# Reading a minibinder's interface with a putative pre-16S rRNA nuclease

The starting design is an 89-residue helical minibinder that lays its third helix across its target, a putative pre-16S rRNA nuclease from the Patescibacteria group, with its other helices contributing at the edges.

Target sequence, possibly a single domain: MNYLGIDYGEAKIGVALATGPLAEPLTTINTNNAIKILEQLIQKHQIDKIIIGLPDGPVKFQVEEFIQKLRTMNYELITIDETLSSHDAREKLLHTTQSKRRLIEHQVAAALILQNYLDSEVLK

Starting binder: SEKREELIKEYKESIRKQREVAKELLRENGAPEEAFERADEYFEEAMGETDLAKLRAFPYMYYLVLYDAFEDDEEKALELIEELRRRLQ

Predicted starting complex, target first:
């Protein structure tokens, strides 16, 4: 089973991939062209499920709108509450202000979201 | 539980492999000594960690080790991170 992890941002979207038990940072893409690029990545990597982080605050509405667009593509989506992710790990690795994040940080954020989901499935 | 302990063990083994490959890439590309020291510090910290939520972050620290070692040449840093990914497959 192949998974794509998504860290949504207003300008940048982080993308992670899992084809085994560990999520790997894959790429960072621009939000304004994300649907087209995601379609290409999903086909290339034969993705079965998309895991997307659901943040608190006003950006949540943008994420929900983005999710609705993805649902029109008939992919299986799973949302993860980001307040339950590894807060200490995120602060150790990532700038808290998204505009300060380097490109690699967006895809690491996606990998942490995806990895949290994968671990939760193992621990069920 | 038994599943949690197995997952912790798998994380530590993955971290061991990632440190080795990251250090190979650092060596092959003439990285400064500080990058090797950083890789070893992360490894020692991870081996002493027992909290799964904290361990989850350590594999990605090796991506940052590579990125920071070659940040004057971002394209090279990203290529080495992709190579790390490939060698771990």
């Amino acid at each position: 089973m192949n998974y794509l992890g998504i860290d949504y941002g207003e300008a940048k979207i982080g993308v992670a991939l899992a084809t085994g038990p560990l999520a790997e940072p894959l790429t960072t893409i621009n939000t304004n062209n994300a649907i087209k690029i995601l379609e290409q990545l999903i086909q290339k990597h034969q993705i079965d499920k998309i895991i997307i982080g659901l943040p608190d605050g006003p950006v949540k509405f943008q994420v929900e709108e983005f999710i609705q667009k993805l649902r029109t593509m008939n992919y299986e989506l799973i949302t993860i509450d980001e307040t339950l992710s590894s807060h200490d790990a995120r602060e150790k690795l990532l700038h808290t202000t998204q505009s300060k994040r380097r490109l690699i940080e967006h895809q690491v954020a996606a990998a942490l979201i995806l990895q949290n989901y994968l671990d939760s499935e193992v621990l069920k | 539980s038994e599943k949690r302990e197995e997952l912790i063990k798998e994380y530590k083994e993955s971290i061991r492999k990632q440190r080795e490959v990251a250090k190979e890439l650092l060596r092959e590309n003439g990285a400064p000594e500080e990058a090797f020291e950083r890789a070893d510090e992360y490894f020692e910290e991870a081996m002493g960690e027992t909290d799964l939520a904290k361990l989850r972050a350590f594999p990605y620290m090796y991506y940052l080790v590579l990125y920071d070692a070659f940040e004057d040449d971002e394209e090279k840093a990203l290529e080495l991170i992709e190579e790390l990914r490939r060698r771990l497959q």

On binder helix 3, Tyr60 nestles among the target's Ala23, Pro25, Val108, Ala111 and Leu112, while Arg56 pairs with target Asp119. Helix 1 reaches target Leu22, Gln115 and the C-terminus.

All structures and binding effects here come from computation, not measurement. Each candidate applies one or more swaps to the incumbent, the best binder so far.

## Y11P, R56K and M61I

What do Y11P, R56K and M61I together do to complex formation?

Prediction: It is strongly disfavoured, and the starting design stays. No reliable binding pose emerges. In the incumbent, Tyr11 hydrogen-bonds to target Gln115 and Asp119, Arg56 pairs with Asp119, and Met61 lies against target Lys92 and Leu93. Proline may disrupt helix 1, but no swap can be singled out.

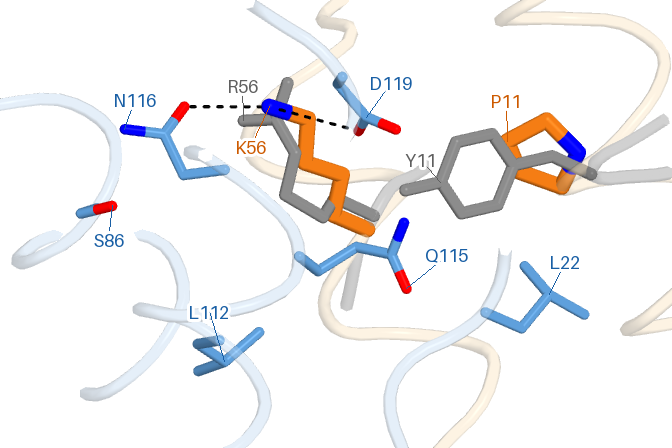
R56K and Y11P near target Leu22, Gln115 and Asp119, with old side chains gray, new ones orange and target residues blue. Each close-up shows one of several predicted models, with close polar atoms joined by dashes; the text counts only contacts that most of the models share.

## I81F

Is the I81F variant a gain or a loss for binding?

Prediction: Seemingly a gain, and it becomes the incumbent. On helix 4, Ile81 touches only target Ile104, whereas Phe81 also reaches Pro25, Gln107 and Val108. Covering more of this largely nonpolar patch plausibly outweighs losing the salt bridge from binder Asp68 to target Arg102.

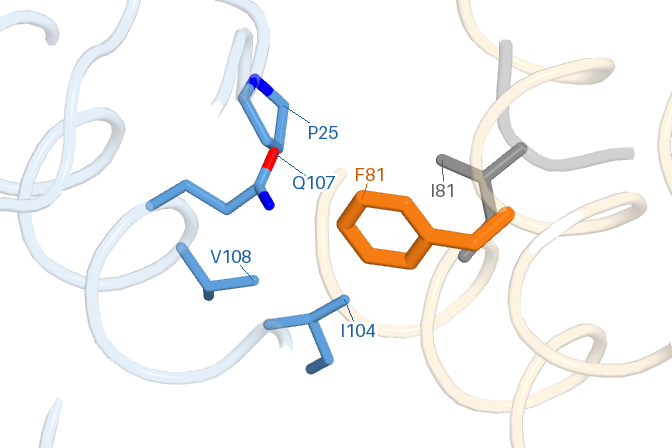
I81F with target Pro25, Ile104, Gln107 and Val108.

## K54M

How does K54M fare against the incumbent?

Prediction: About equally, so it is not kept. Lys54 on helix 3 grazes target Asp88, while methionine settles against Asp88, Ala89 and Lys92. Binder Ala57 loses touch with Lys92, however, and the added packing brings no clear benefit.

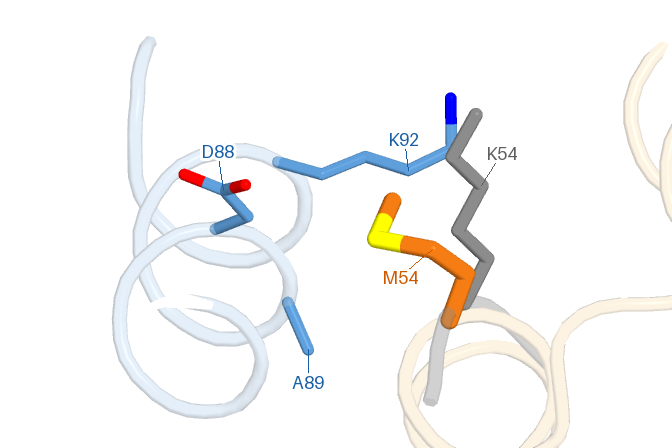
K54M with target Asp88, Ala89 and Lys92.

## S14R

Does S14R improve recognition of the target?

Prediction: No, recognition is essentially unaffected, and the incumbent stays. Ser14 on helix 1 only brushes target Leu22. Arginine rests on it, pairs with target Glu24, and hydrogen-bonds to Gln115 and the Ala23 backbone. The cost of stripping water from these polar groups may offset the new bonds.

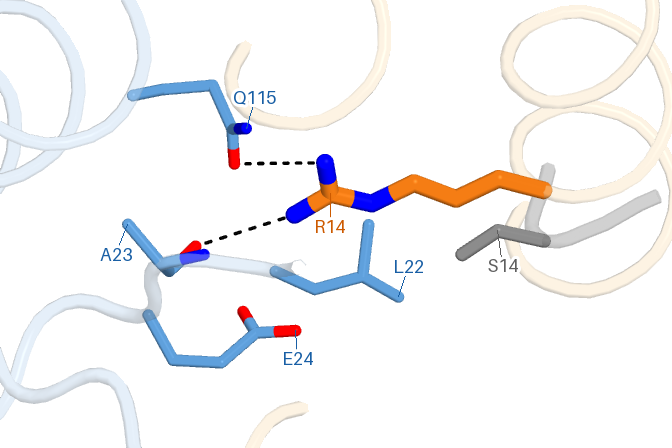
S14R with target Leu22, Ala23, Glu24 and Gln115.

## E82D

What effect does E82D have on complex formation?

Prediction: Little or none, and the swap is dropped. Neither acid makes lasting contact with the target from this helix 4 position, and shortening the side chain preserves its charge.

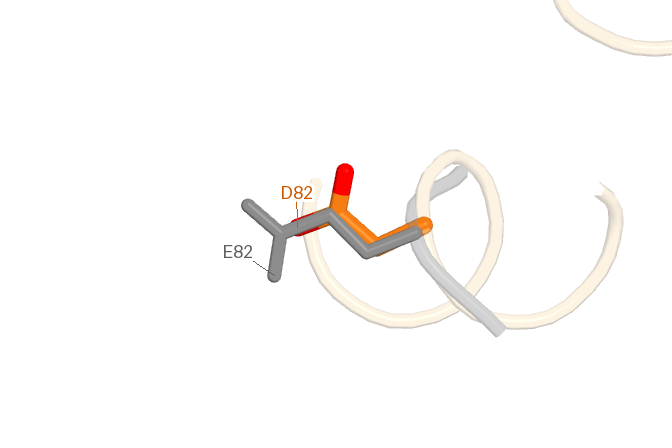
E82D, with no target residue close enough to draw.

## E10L, Y11M, Y42E and A53E

Do E10L, Y11M, Y42E and A53E add up to a gain or a loss?

Prediction: Seemingly a gain, and all are carried forward. On helix 1, Leu10 covers target Pro21 and Leu22, where glutamate had no stable contact. Met11 gives up tyrosine's hydrogen bonds to target Gln115 and Asp119 but lies against Leu22 and Gln115.

On helix 2, Glu42 pairs with target Lys92, replacing a tyrosine with no steady partner. Position 53 remains peripheral. Nonpolar cover and charge pairing may both help, but their shares are unknown.

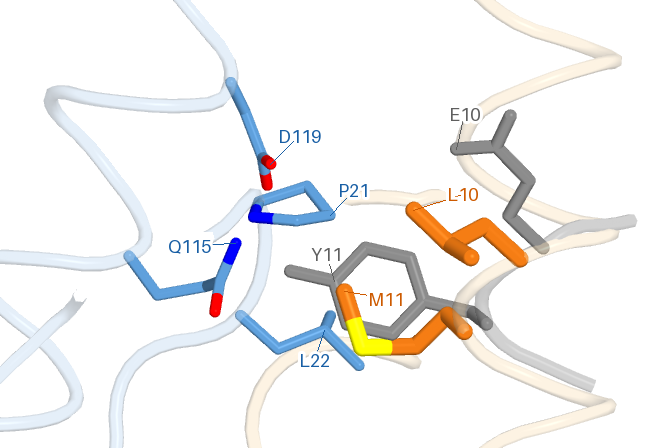
Y11M and E10L with target Pro21, Leu22, Gln115 and Asp119.

## K3Y

How does K3Y compare with the incumbent?

Prediction: It fares far worse and is discarded. Near the start of helix 1, lysine and tyrosine both rest on target Val122. Elsewhere, binder Leu52, Tyr67 and Phe81 lose contact with target Asp119, Ile104 and Pro25, respectively. The local contacts do not explain so large a drop.

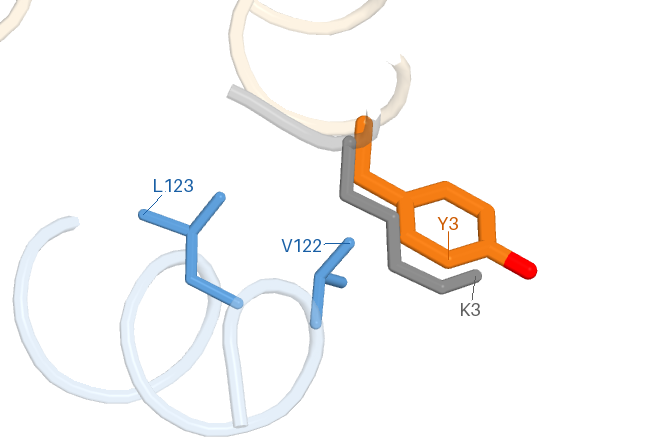
K3Y with target Val122 and Leu123.

## S14R

Does S14R improve recognition now that Leu10 and Met11 are its neighbours?

Prediction: No, recognition is about the same, and the incumbent stays. Arginine again turns serine's glancing touch into packing on target Leu22 and bonds to the Ala23 backbone. Here it gains no bonds to target Glu24 or Gln115, suggesting that these depend on its surroundings.

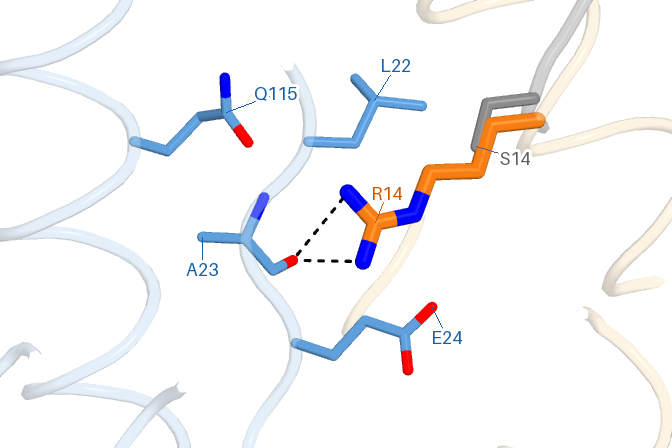
S14R with target Leu22, Ala23, Glu24 and Gln115.

## E42Q, E53Q, Y63L and Y67V

How do E42Q, E53Q, Y63L and Y67V affect complex formation?

Prediction: It is disfavoured, so none is kept. Neutral Gln42 loses the salt bridge to target Lys92, while Gln53 stays marginal. On helix 3, Leu63 contacts target Ile104 instead of Pro25. Short Val67 loses tyrosine's packing on target Arg101 and Ile104 and its hydrogen bond to the Lys100 backbone. Lost charge and lost reach could both contribute.

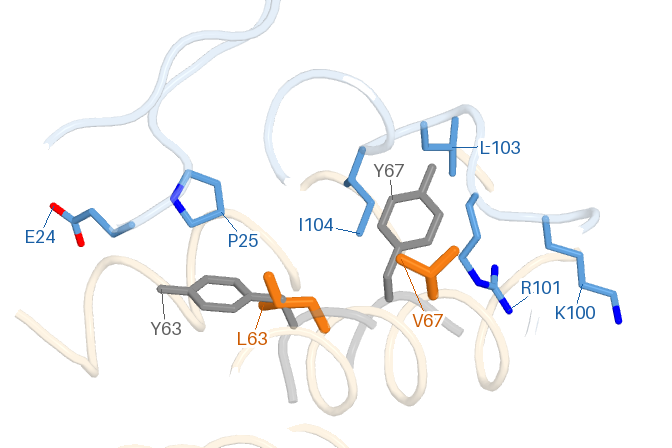
Y67V and Y63L near target Pro25, Lys100, Arg101 and Ile104.

## L52M, E53Q, A57F and M61L

Is the combination of L52M, E53Q, A57F and M61L a gain or a loss?

Prediction: Seemingly a large loss, and the incumbent stays. All lie on helix 3. Met52 keeps leucine's contact with target Asp119, and Gln53 remains peripheral. Phe57 retains target Ala89 but loses Lys92. Leu61 also loses Lys92, as does binder Glu42. A bulky ring in alanine's place may unsettle this region, though its effect is not isolated.

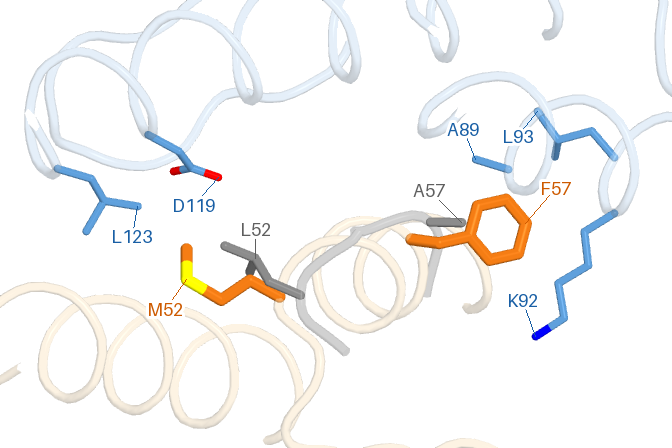
A57F and L52M near target Ala89, Lys92, Leu93 and Asp119.

## L64I

How does L64I fare against the incumbent?

Prediction: About equally, and it is not adopted. Leucine and isoleucine both lean on target Arg101 from helix 3, so this position seems to accept either branching pattern.

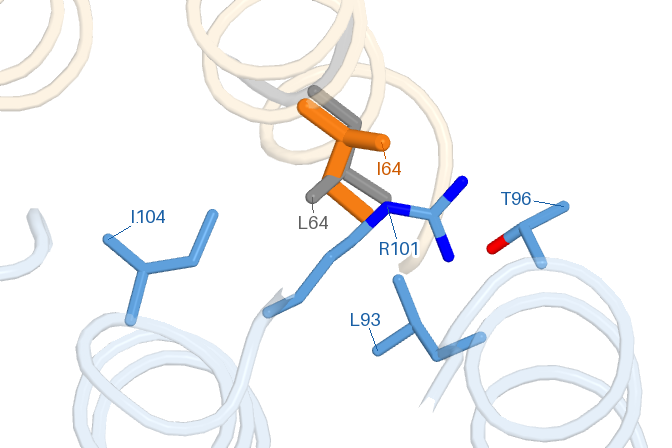
L64I with target Leu93, Thr96, Arg101 and Ile104.

## S14R, K54M and F81V

Do S14R, K54M and F81V together improve recognition?

Prediction: Yes, recognition improves, making this the incumbent. Arg14 packs against target Leu22 and bonds to Ala23, Glu24 and Gln115. Met54 extends lysine's contact with target Asp88 to Ala89 and Lys92. Val81 keeps only target Ile104 from phenylalanine's patch, while binder Met61 and Leu64 gain target Leu93.

S14R and K54M are each neutral alone in earlier candidates, and F81V is untested alone. The swaps may cooperate, perhaps by letting helix 3 reseat.

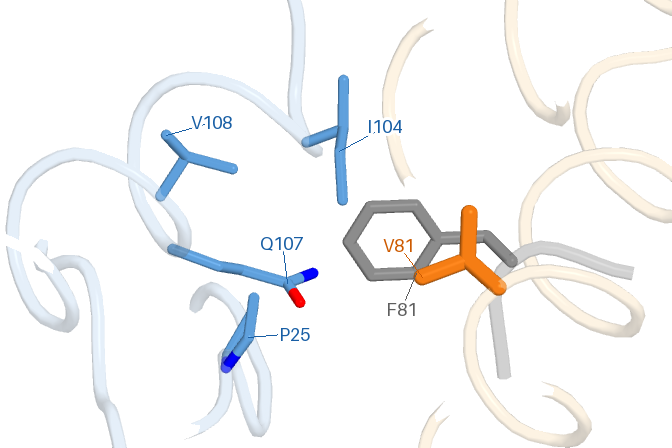
F81V with target Pro25, Ile104, Gln107 and Val108.

## M61I

What does M61I alone do to complex formation?

Prediction: It is disfavoured, so methionine stays. Met61 spans target Lys92 and Leu93, whereas isoleucine reaches only Lys92, and binder Ala57 also loses Leu93. A long, flexible side chain probably fits here better than a shorter, branched one.

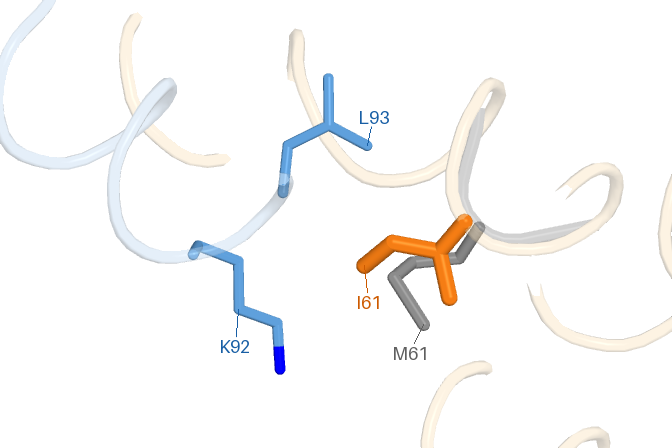
M61I with target Lys92 and Leu93.

## E6R

Is E6R a gain or a loss for binding?

Prediction: Seemingly neither, and the incumbent stays. Neither glutamate nor arginine holds a target contact from this helix 1 position, which may be why reversing the charge matters so little.

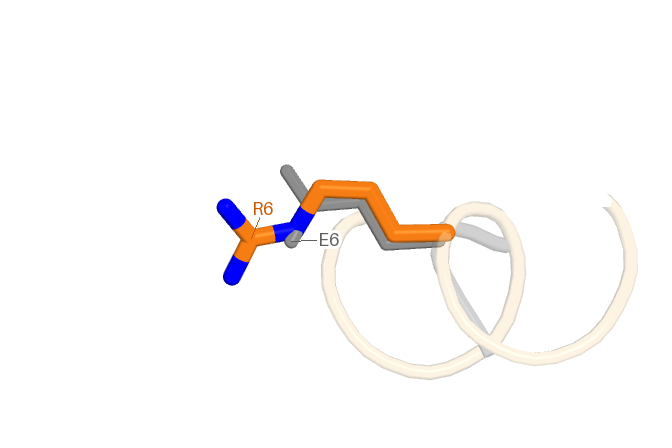
E6R, with no target residue near enough to show.

## R56N, A57Y, F58W and L88F

How does the variant with R56N, A57Y, F58W and L88F fare?

Prediction: It fares worse and is set aside. Asn56 hydrogen-bonds to target Asn116 and Asp119 but lacks arginine's salt bridge and broad packing. Tyr57 trades target Ala89 for Lys92, which Trp58 only skims and binder Glu42 and Met61 lose. Position 88 on helix 4 still just brushes target Glu24. Lost charge pairing and crowding around Lys92 are both plausible causes.

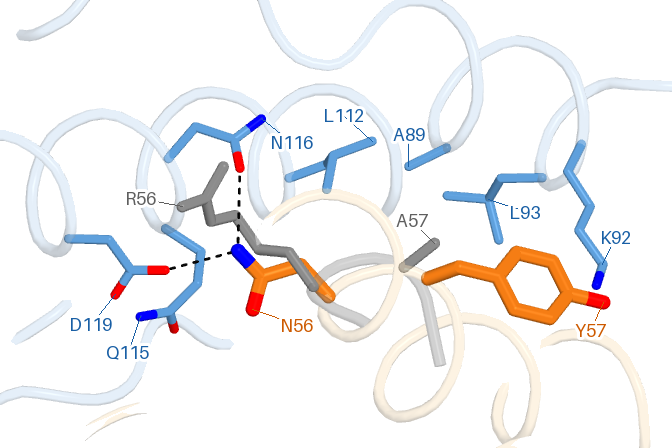
R56N and A57Y near target Ala89, Lys92, Asn116 and Asp119.

## K3E, R56K, F58S and Y67H

Do K3E, R56K, F58S and Y67H improve recognition?

Prediction: No, recognition worsens sharply, and none is kept. Glu3 rests on target Val122, which lysine only grazes. Lys56 preserves the salt bridge to target Asp119 but packs only on Leu112, no longer on Gln115, Asn116 or Asp119. Ser58 loses phenylalanine's cover of target Lys92, as does binder Met54. His67 keeps tyrosine's contacts with target Arg102 and Ile104. Thinner packing may contribute, but the blame cannot be divided.

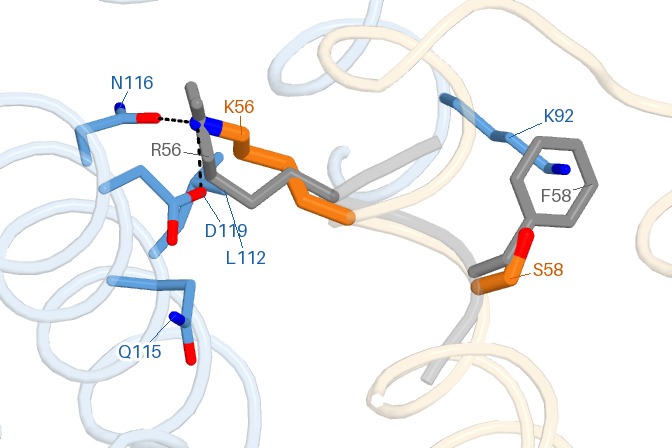
R56K and F58S near target Lys92, Leu112, Gln115, Asn116 and Asp119.

## What this target wants

The best design is the candidate made with S14R, K54M and F81V. Relative to the start, it carries E10L, Y11M, S14R, Y42E, A53E, K54M and I81V, and it is predicted to bind far better, with a confidently modelled interface.

Final binder: SEKREELIKLMKERIRKQREVAKELLRENGAPEEAFERADEEFEEAMGETDLEMLRAFPYMYYLVLYDAFEDDEEKALELVEELRRRLQ

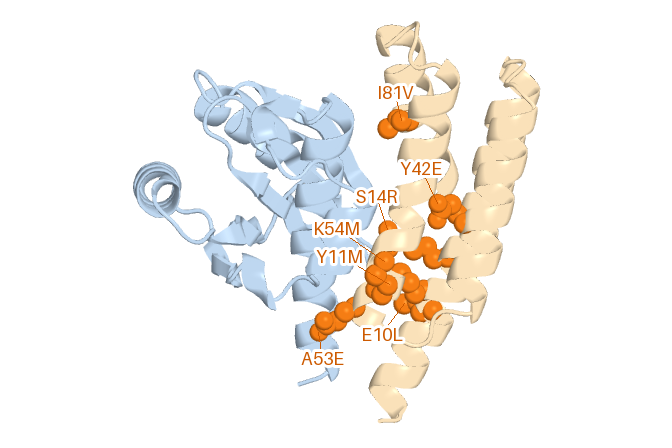
The final complex, with the target pale blue, the binder pale orange and side chains that differ from the start as orange spheres.

The predictions favour an interface centred on binder helix 3. Tyr60, never swapped, sits in a largely nonpolar site, Arg56 supplies both charge and packing at target Asp119, and flexible Met61 spans target Lys92 and Leu93. Met54 and Phe58 also cover Lys92, while the acids at binder positions 42 and 45 pair with it.

At the edges, the favoured design sets nonpolar Leu10 and Met11 against target Pro21, Leu22 and Gln115, with Arg14 reaching target Glu24. Binder Tyr63, Tyr67 and a hydrophobic residue at 81 meet target Ile104, the preferred size at 81 perhaps depending on context. Binder positions 6 and 82 tolerate the swaps tried, as does 64.

The predictions argue directly against K3Y and M61I. With less certainty, because these swaps come in groups, they discourage proline in helix 1, aromatic bulk at 57, replacing Arg56 or Phe58, neutralising Glu42, and shrinking the tyrosines at 63 and 67.